# Designing a minibinder for catabolite repression HPr

The target is catabolite repression HPr from Eubacteriales.

Target sequence: MTTRTLSLQLEEDFTTHTAALFVSHANVFQSTIRIIAGERSINAKSLLGVVSLGFRQGQQVQVAADGPDEAEAVNALSQFFQSSASA

Starting binder sequence: ELSEAEVDRRHDAIISGMSIPQLEELLSQVTAMVRDNPGDAELRKERRMVRAKLMAKKAAAGQ

A model of the two together, with the target as the first chain:
Amino acid sequence: MTTRTLSLQLEEDFTTHTAALFVSHANVFQSTIRIIAGERSINAKSLLGVVSLGFRQGQQVQVAADGPDEAEAVNALSQFFQSSASA
Amino acid sequence: ELSEAEVDRRHDAIISGMSIPQLEELLSQVTAMVRDNPGDAELRKERRMVRAKLMAKKAAAGQ
Repeated sequence: MTTRTLSLQLEEDFTTHTAALFVSHANVFQSTIRIIAGERSINAKSLLGVVSLGFRQGQQVQVAADGPDEAEAVNALSQFFQSSASA
Repeated sequence: ELSEAEVDRRHDAIISGMSIPQLEELLSQVTAMVRDNPGDAELRKERRMVRAKLMAKKAAAGQ
């Protein structure tokens, strides 16, 4: 299992479209992936789970992946959350 | 860890708070995701829930 804690750096509000993009990125991986925010833990491959969490700018989350591609999964989803303000 | 029934109730509560236009957009998004991930039973379940909620809200609005 690979985990990484990061602060969300989003360029725009987290909408249903953004949630769908995130879940689509998660679905290419075979690993089980969870997003932990405080006391909440959701399945990164669940669109309704991701929508329910409601990611916000500056929120601290933990990305946890367990499976054959866990390192790749953590890296890819971390990049999604680490949008650069230097654009 | 939440049971499947508890997860379903939380997901239903979220979509129950959405307007018809919001549900139509969400249904469009999840439908595309199901087409891209045909083996994903969770996405198909979520599409079913969103579609059922949308139909129920349209029926209520048409009364």

Every structure and every verdict on binding here comes from computed predictions, with nothing measured.

## 1. What does methionine in place of the binder's Glu46 do?

Predicted affinity falls, and the starting design remains the incumbent, the best so far. Glu46, on helix 3, hydrogen-bonds to the target's Ser46 and to the backbone of its Leu47 and Leu48. Methionine has no carboxylate to accept those bonds, which may be why the variant cannot be placed reliably on the target.

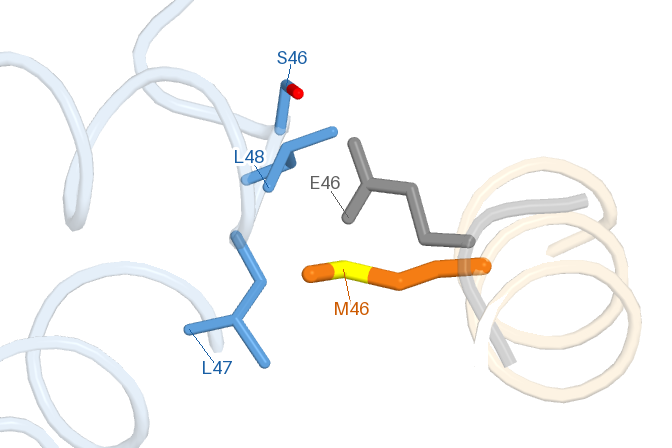
Methionine in place of binder Glu46, with the old side chain gray, the new one orange, and target Ser46, Leu47 and Leu48 blue. Throughout, dashed lines are the polar contacts of just the one model drawn; the text counts only contacts that most of the models share.

## 2. How does tryptophan in place of the binder's Leu43 fare?

It scores below the incumbent. Leu43, on helix 3, only grazes the target's Asn27 and Lys45. A bulky indole may not fit there, though the modelled complex is too uncertain to show a clash.

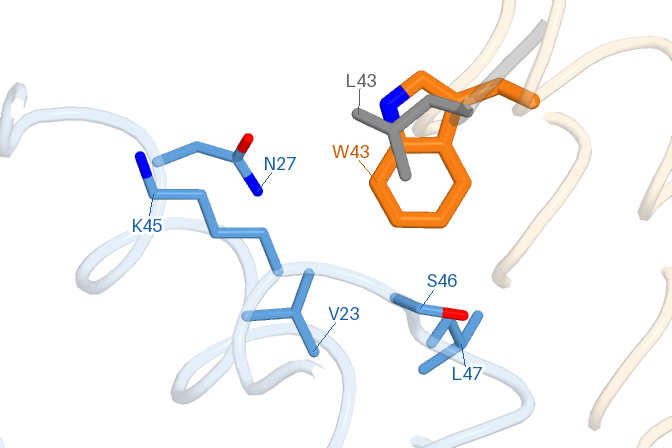
Tryptophan in place of binder Leu43, with target residues including Asn27 and Lys45.

## 3. What if the binder has valine in place of Ile15 and leucine in place of Glu46?

Predicted affinity falls. Ile15, on helix 1, rests against the target's Leu48, and valine shortens that reach, while leucine cannot form the hydrogen bonds of Glu46. No dependable binding arrangement emerges, and either mutation could be responsible.

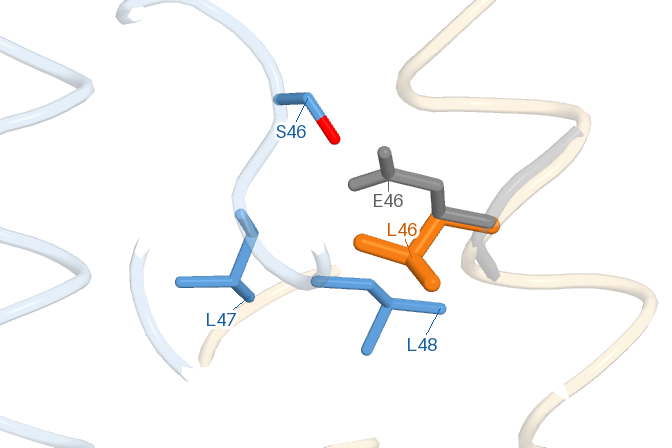
Leucine in place of binder Glu46, overlaid on the earlier pose with target Ser46, Leu47 and Leu48.

## 4. What comes of tryptophan in place of the binder's Met33?

The variant scores below the incumbent. From helix 2, Met33 lies against a nonpolar patch formed by the target's Ala20, Val23 and Leu47. Tryptophan leaves the binder's position uncertain, perhaps because its rigid rings are too large for that space.

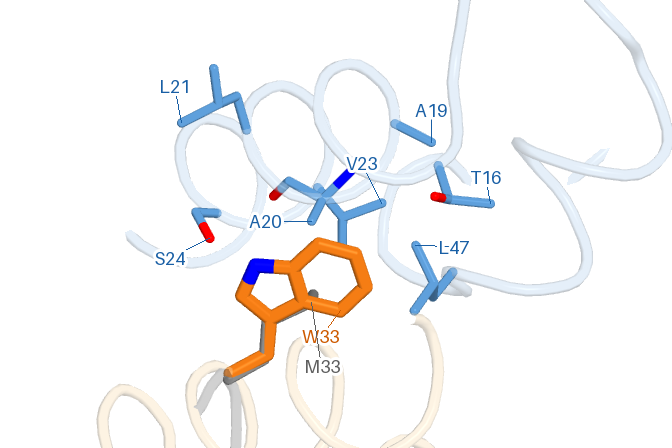
Tryptophan in place of binder Met33, overlaid on the earlier pose with target residues including Ala20, Val23 and Leu47.

## 5. Does lysine in place of the binder's Gln29 matter?

Predicted affinity holds about level, so the incumbent stays. Both side chains reach from helix 2 to the target's Ala20, which may explain the tie. A hydrogen bond from binder Glu25 to target Thr16 disappears at no evident cost.

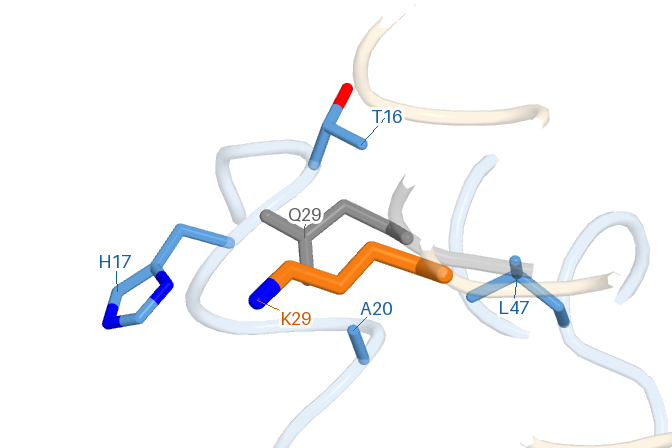
Lysine in place of binder Gln29, with target Thr16, His17, Ala20 and Leu47.

## 6. What happens with leucine in place of the binder's Ile14?

Predicted affinity rises, and the mutation is carried forward. On helix 1, Ile14 meets the target's Ser52, whereas leucine also reaches its Leu48 and Val51. Moving the side chain's branch outward seems to cover this nonpolar surface better. Elsewhere, binder Leu26 gains contact with target Leu48, and binder Glu25 trades its hydrogen bond to target Thr16 for simple packing.

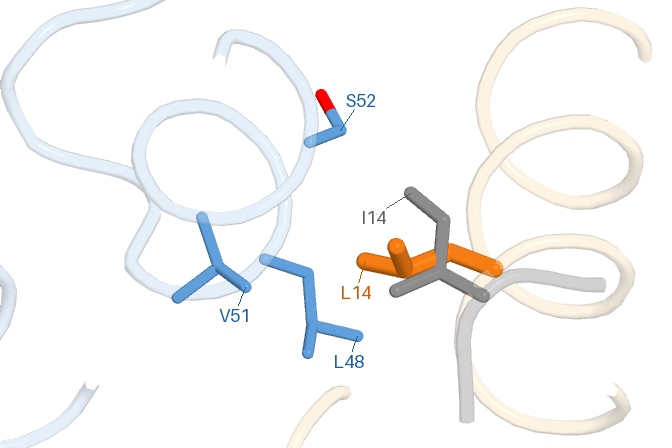
Leucine in place of binder Ile14, with target Leu48, Val51 and Ser52.

## 7. How does the binder respond to tyrosine in place of His11?

It scores far below the incumbent. His11, on helix 1, sits against the target's Leu48 and Gly49. Glycine lets a partner come close to the backbone, where a larger ring may fit poorly, but the variant gives no trustworthy structure to check.

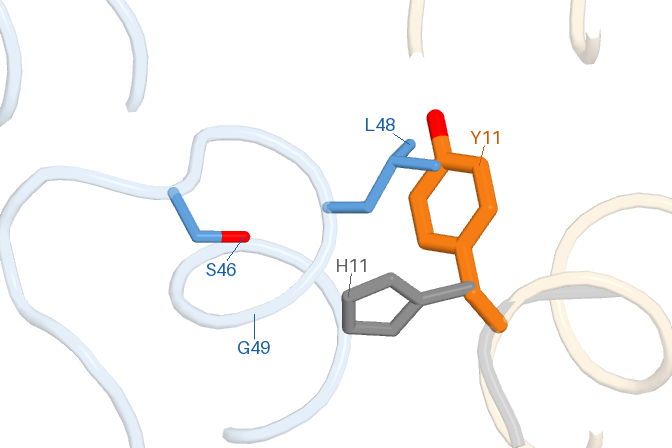
Tyrosine in place of binder His11, overlaid on the earlier pose with target Ser46, Leu48 and Gly49.

## 8. What about asparagine in place of the binder's Glu46?

Predicted affinity falls sharply, and the binder finds no clear placement. Asparagine is polar but shorter and uncharged. The site glutamate occupies, at the target's Ser46 and the backbone of Leu47 and Leu48, probably favors a negatively charged hydrogen-bond acceptor.

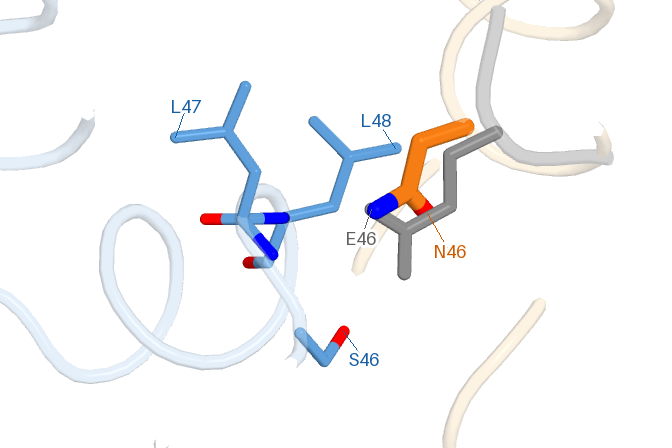
Asparagine in place of binder Glu46, with target Ser46, Leu47 and Leu48.

## 9. What does glycine in place of the binder's Ser28 do?

The variant roughly ties with the incumbent and is not kept. Neither residue at this helix 2 position engages the target consistently. Binder Glu25 loses touch with target Thr16, apparently without consequence.

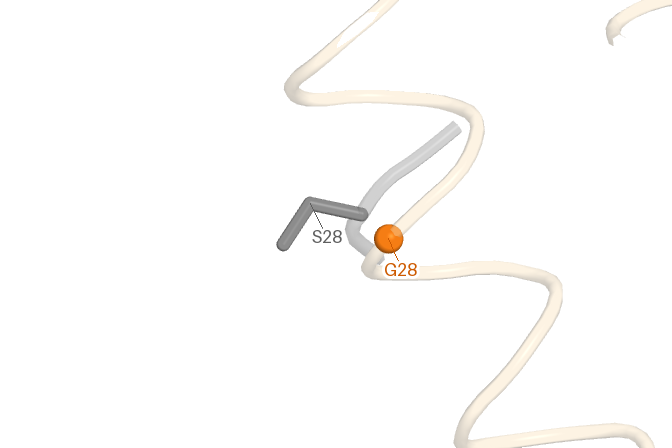
Glycine in place of binder Ser28, with no target residue near enough to draw.

## 10. How does leucine in place of the binder's Gln29 fare?

It scores above the incumbent and replaces it. Before the mutation, Gln29 lies along the target's Thr16, His17 and Ala20 and hydrogen-bonds to His17. Leucine keeps those neighbors without the bond, and binder Glu25 loses contact with target Thr16. This stretch of target helix seems to reward nonpolar cover more than a polar partner.

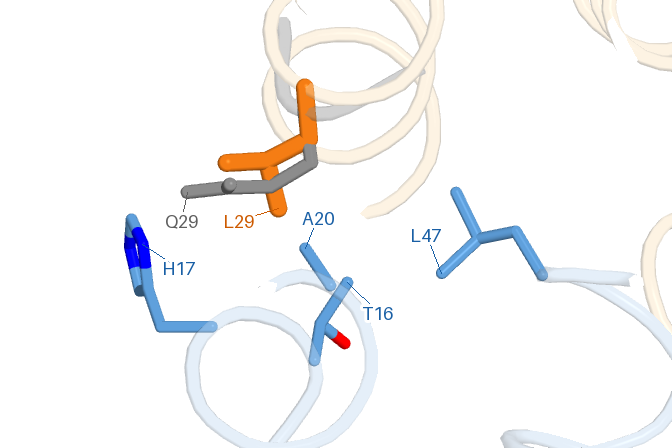
Leucine in place of binder Gln29, with target Thr16, His17, Ala20 and Leu47.

## 11. What follows from serine in place of the binder's Val50?

Predicted affinity falls steeply. Val50, on helix 3, is among the residues surrounding the target's Leu48. Small, polar serine probably leaves a gap in that hydrophobic enclosure, although the variant's contacts cannot be read with confidence.

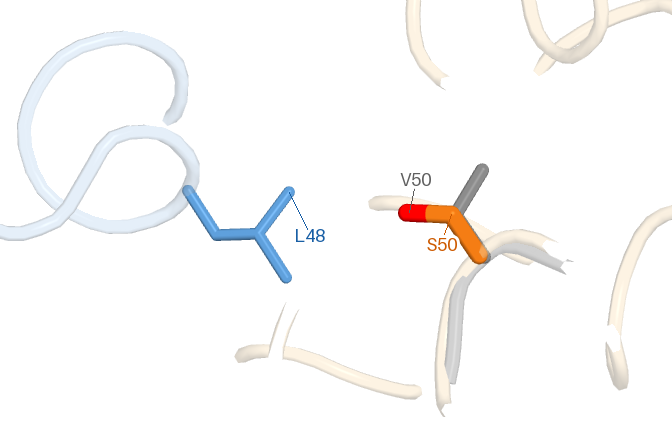
Serine in place of binder Val50, overlaid on the earlier pose with target Leu48.

## 12. What if the binder has tyrosine in place of Asn37 and phenylalanine in place of Val50?

The pair scores below the incumbent. In the binder's loop, tyrosine keeps the contact with target Asn27, leans on target Ser24 and bonds to its backbone. Binder Asp40 also gains a bond to Asn27.

Phenylalanine still meets target Leu48, but binder Leu26 loses that contact, and binder His11 loses a hydrogen bond to the backbone of target Gly49. The larger ring may push its neighbors away, though the two mutations' effects cannot be separated.

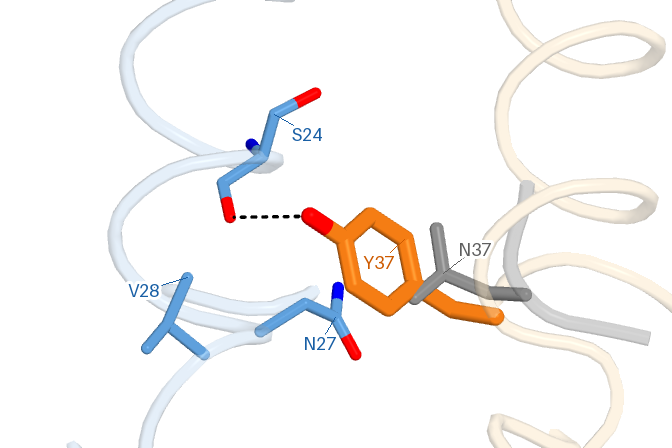
Tyrosine in place of binder Asn37, with target Ser24, Asn27 and Val28.

## 13. What happens with aspartate in place of the binder's Glu46?

Predicted affinity is essentially unchanged, and glutamate stays. Aspartate preserves the hydrogen bonds to the target's Ser46 and the backbone of Leu47 and Leu48. Binder Asp40 and Glu42 gain contacts with target Asn27 and Ser46 respectively, while binder Leu26 parts from target Leu48. Beside the result for similarly sized asparagine, this suggests that charge matters more than length.

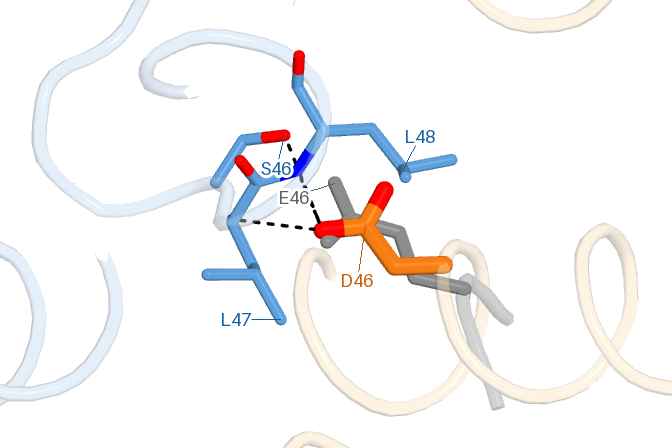
Aspartate in place of binder Glu46, with target Ser46, Leu47 and Leu48.

## 14. What does tyrosine in place of His11 do now that the binder carries Leu29?

It again scores far below the incumbent. Tyrosine retains histidine's contacts with the target's Leu48 and Gly49, including the bond to the Gly49 backbone, and adds a hydrogen bond to target Ser46. These contacts do not explain the loss.

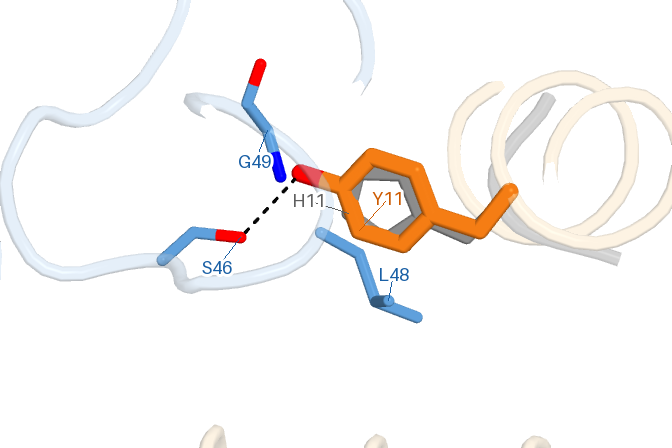
Tyrosine in place of binder His11, with target Ser46, Leu48 and Gly49.

## 15. How does the binder respond to arginine in place of Val30?

Predicted affinity falls a long way. Val30, on helix 2, presses against the target's Leu47. With arginine no convincing complex forms, plausibly because a long, charged side chain is costly to bury against leucine.

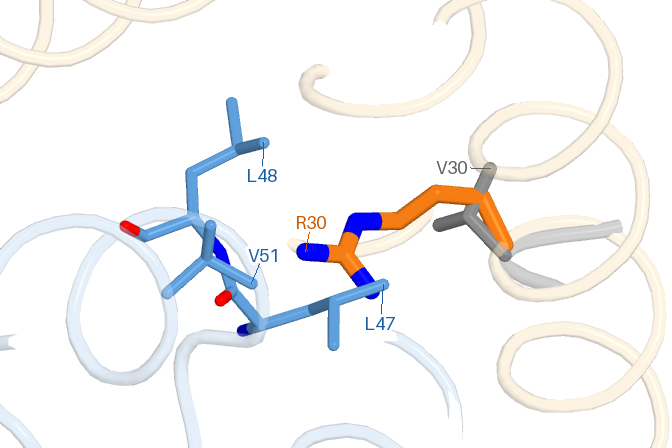
Arginine in place of binder Val30, overlaid on the earlier pose with target Leu47, Leu48 and Val51.

## 16. What about phenylalanine in place of the binder's His11?

This variant scores far below the incumbent, and its position on the target is unresolved. Phenylalanine cannot reproduce histidine's bond to the backbone of target Gly49. Since tyrosine can make that bond and still fares poorly, histidine's smaller ring may be what suits the site.

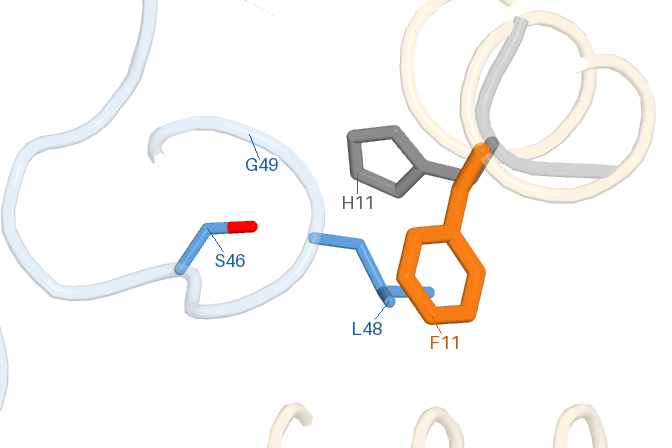
Phenylalanine in place of binder His11, overlaid on the earlier pose with target Ser46, Leu48 and Gly49.

## 17. What if the binder has tyrosine in place of His11 and alanine in place of Arg47?

Predicted affinity falls. Tyrosine keeps histidine's contacts, bonds to target Ser46 and also touches target Ser52. Binder position 47, on helix 3, has no lasting contact with the target either way. The fall is milder than with tyrosine alone, so alanine may soften it, for reasons the contacts leave unclear.

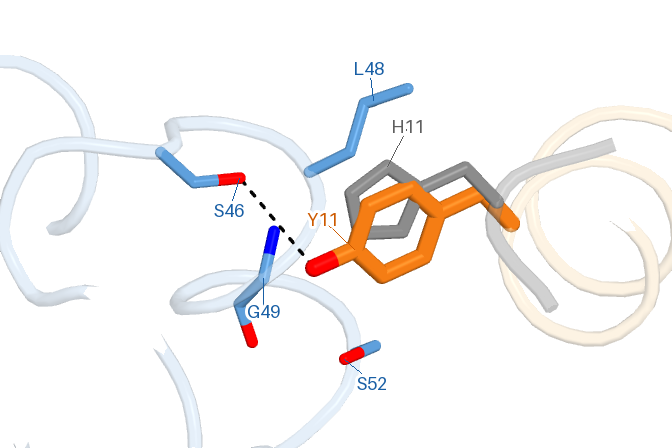
Tyrosine in place of binder His11, with target Ser46, Leu48, Gly49 and Ser52.

## 18. What comes of arginine in place of the binder's Asp40?

The variant scores above the incumbent and takes over. From the binder's loop, Asp40 only brushes the target's Asn27, whereas arginine lies against it and forms a hydrogen bond. Its longer reach and hydrogen-bond donors probably suit that amide.

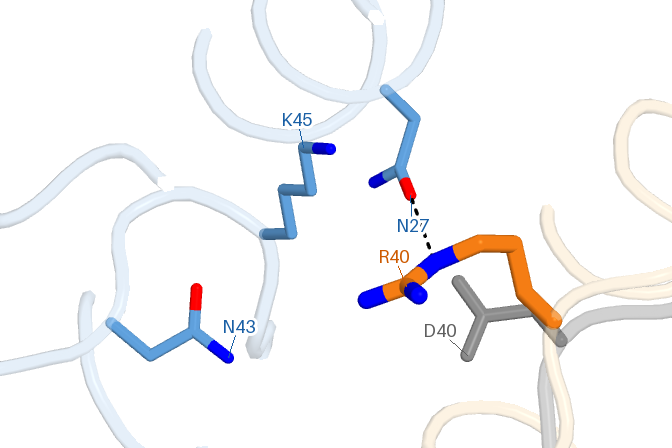
Arginine in place of binder Asp40, with target Asn27, Asn43 and Lys45.

## 19. How does the binder fare with leucine in place of Met33 and arginine in place of Glu42?

Predicted affinity rises, and both mutations are kept. Leucine holds methionine's contacts with the target's Ala20, Val23 and Leu47 and adds Ser24. On helix 3, Glu42 only skims target Asn43, and arginine skims both that residue and target Ser46. Closer packing or the charge reversal could be helping, but neither is tested alone.

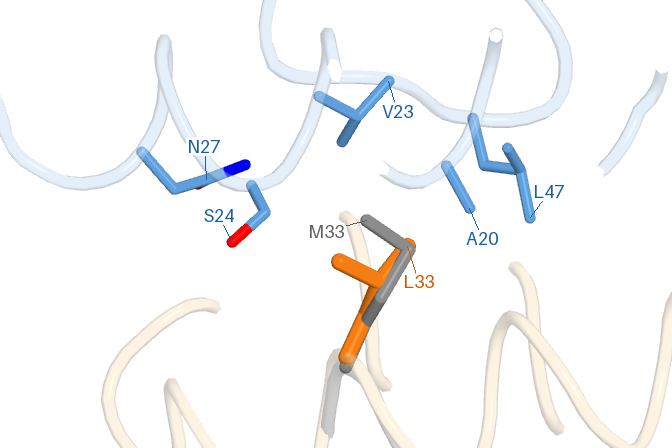
Leucine in place of binder Met33, with target Ala20, Val23, Ser24, Asn27 and Leu47.

## Which design ranks highest?

The design from step 19 does, scoring far above the start with a confidently predicted interface. It carries leucine in place of each of Ile14, Gln29 and Met33, and arginine in place of both Asp40 and Glu42.

Final binder sequence: ELSEAEVDRRHDALISGMSIPQLEELLSLVTALVRDNPGRARLRKERRMVRAKLMAKKAAAGQ

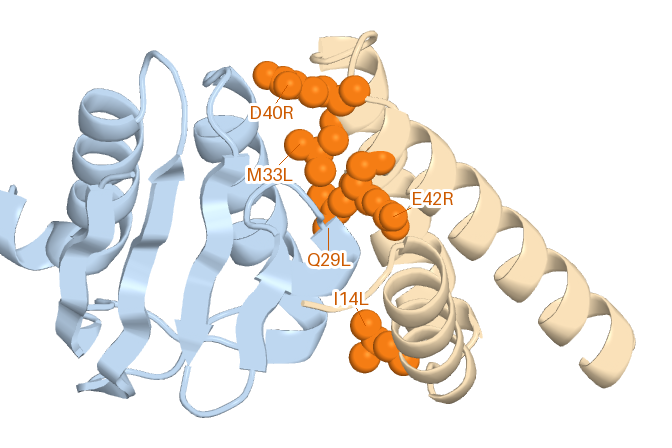
The final complex, with the target pale blue, the binder pale orange, and side chains that differ from the start as orange spheres.

## What does this target want from a binder?

The predictions favor moderately sized aliphatic side chains around the target's Leu47 and Leu48, supplied by binder Ile15, Leu26, Val30 and Val50. Binder leucines extend that cover, at position 14 toward target Val51 and Ser52, and at 29 and 33 along the target helix from Thr16 to Ser24.

They also favor specific polar partners. Binder position 46 needs a carboxylate, glutamate or aspartate, facing target Ser46 and the adjoining backbone. Histidine is preferred at binder position 11, and arginine at 40 reaches target Asn27 and the backbone of Phe29, despite the like charge of target Lys45 nearby.

In the binder, the predictions argue against uncharged residues at 46, tyrosine or phenylalanine at 11, tryptophan at 33 or 43, arginine at 30 and serine at 50. Added hydrogen bonds alone do not ensure higher predicted affinity.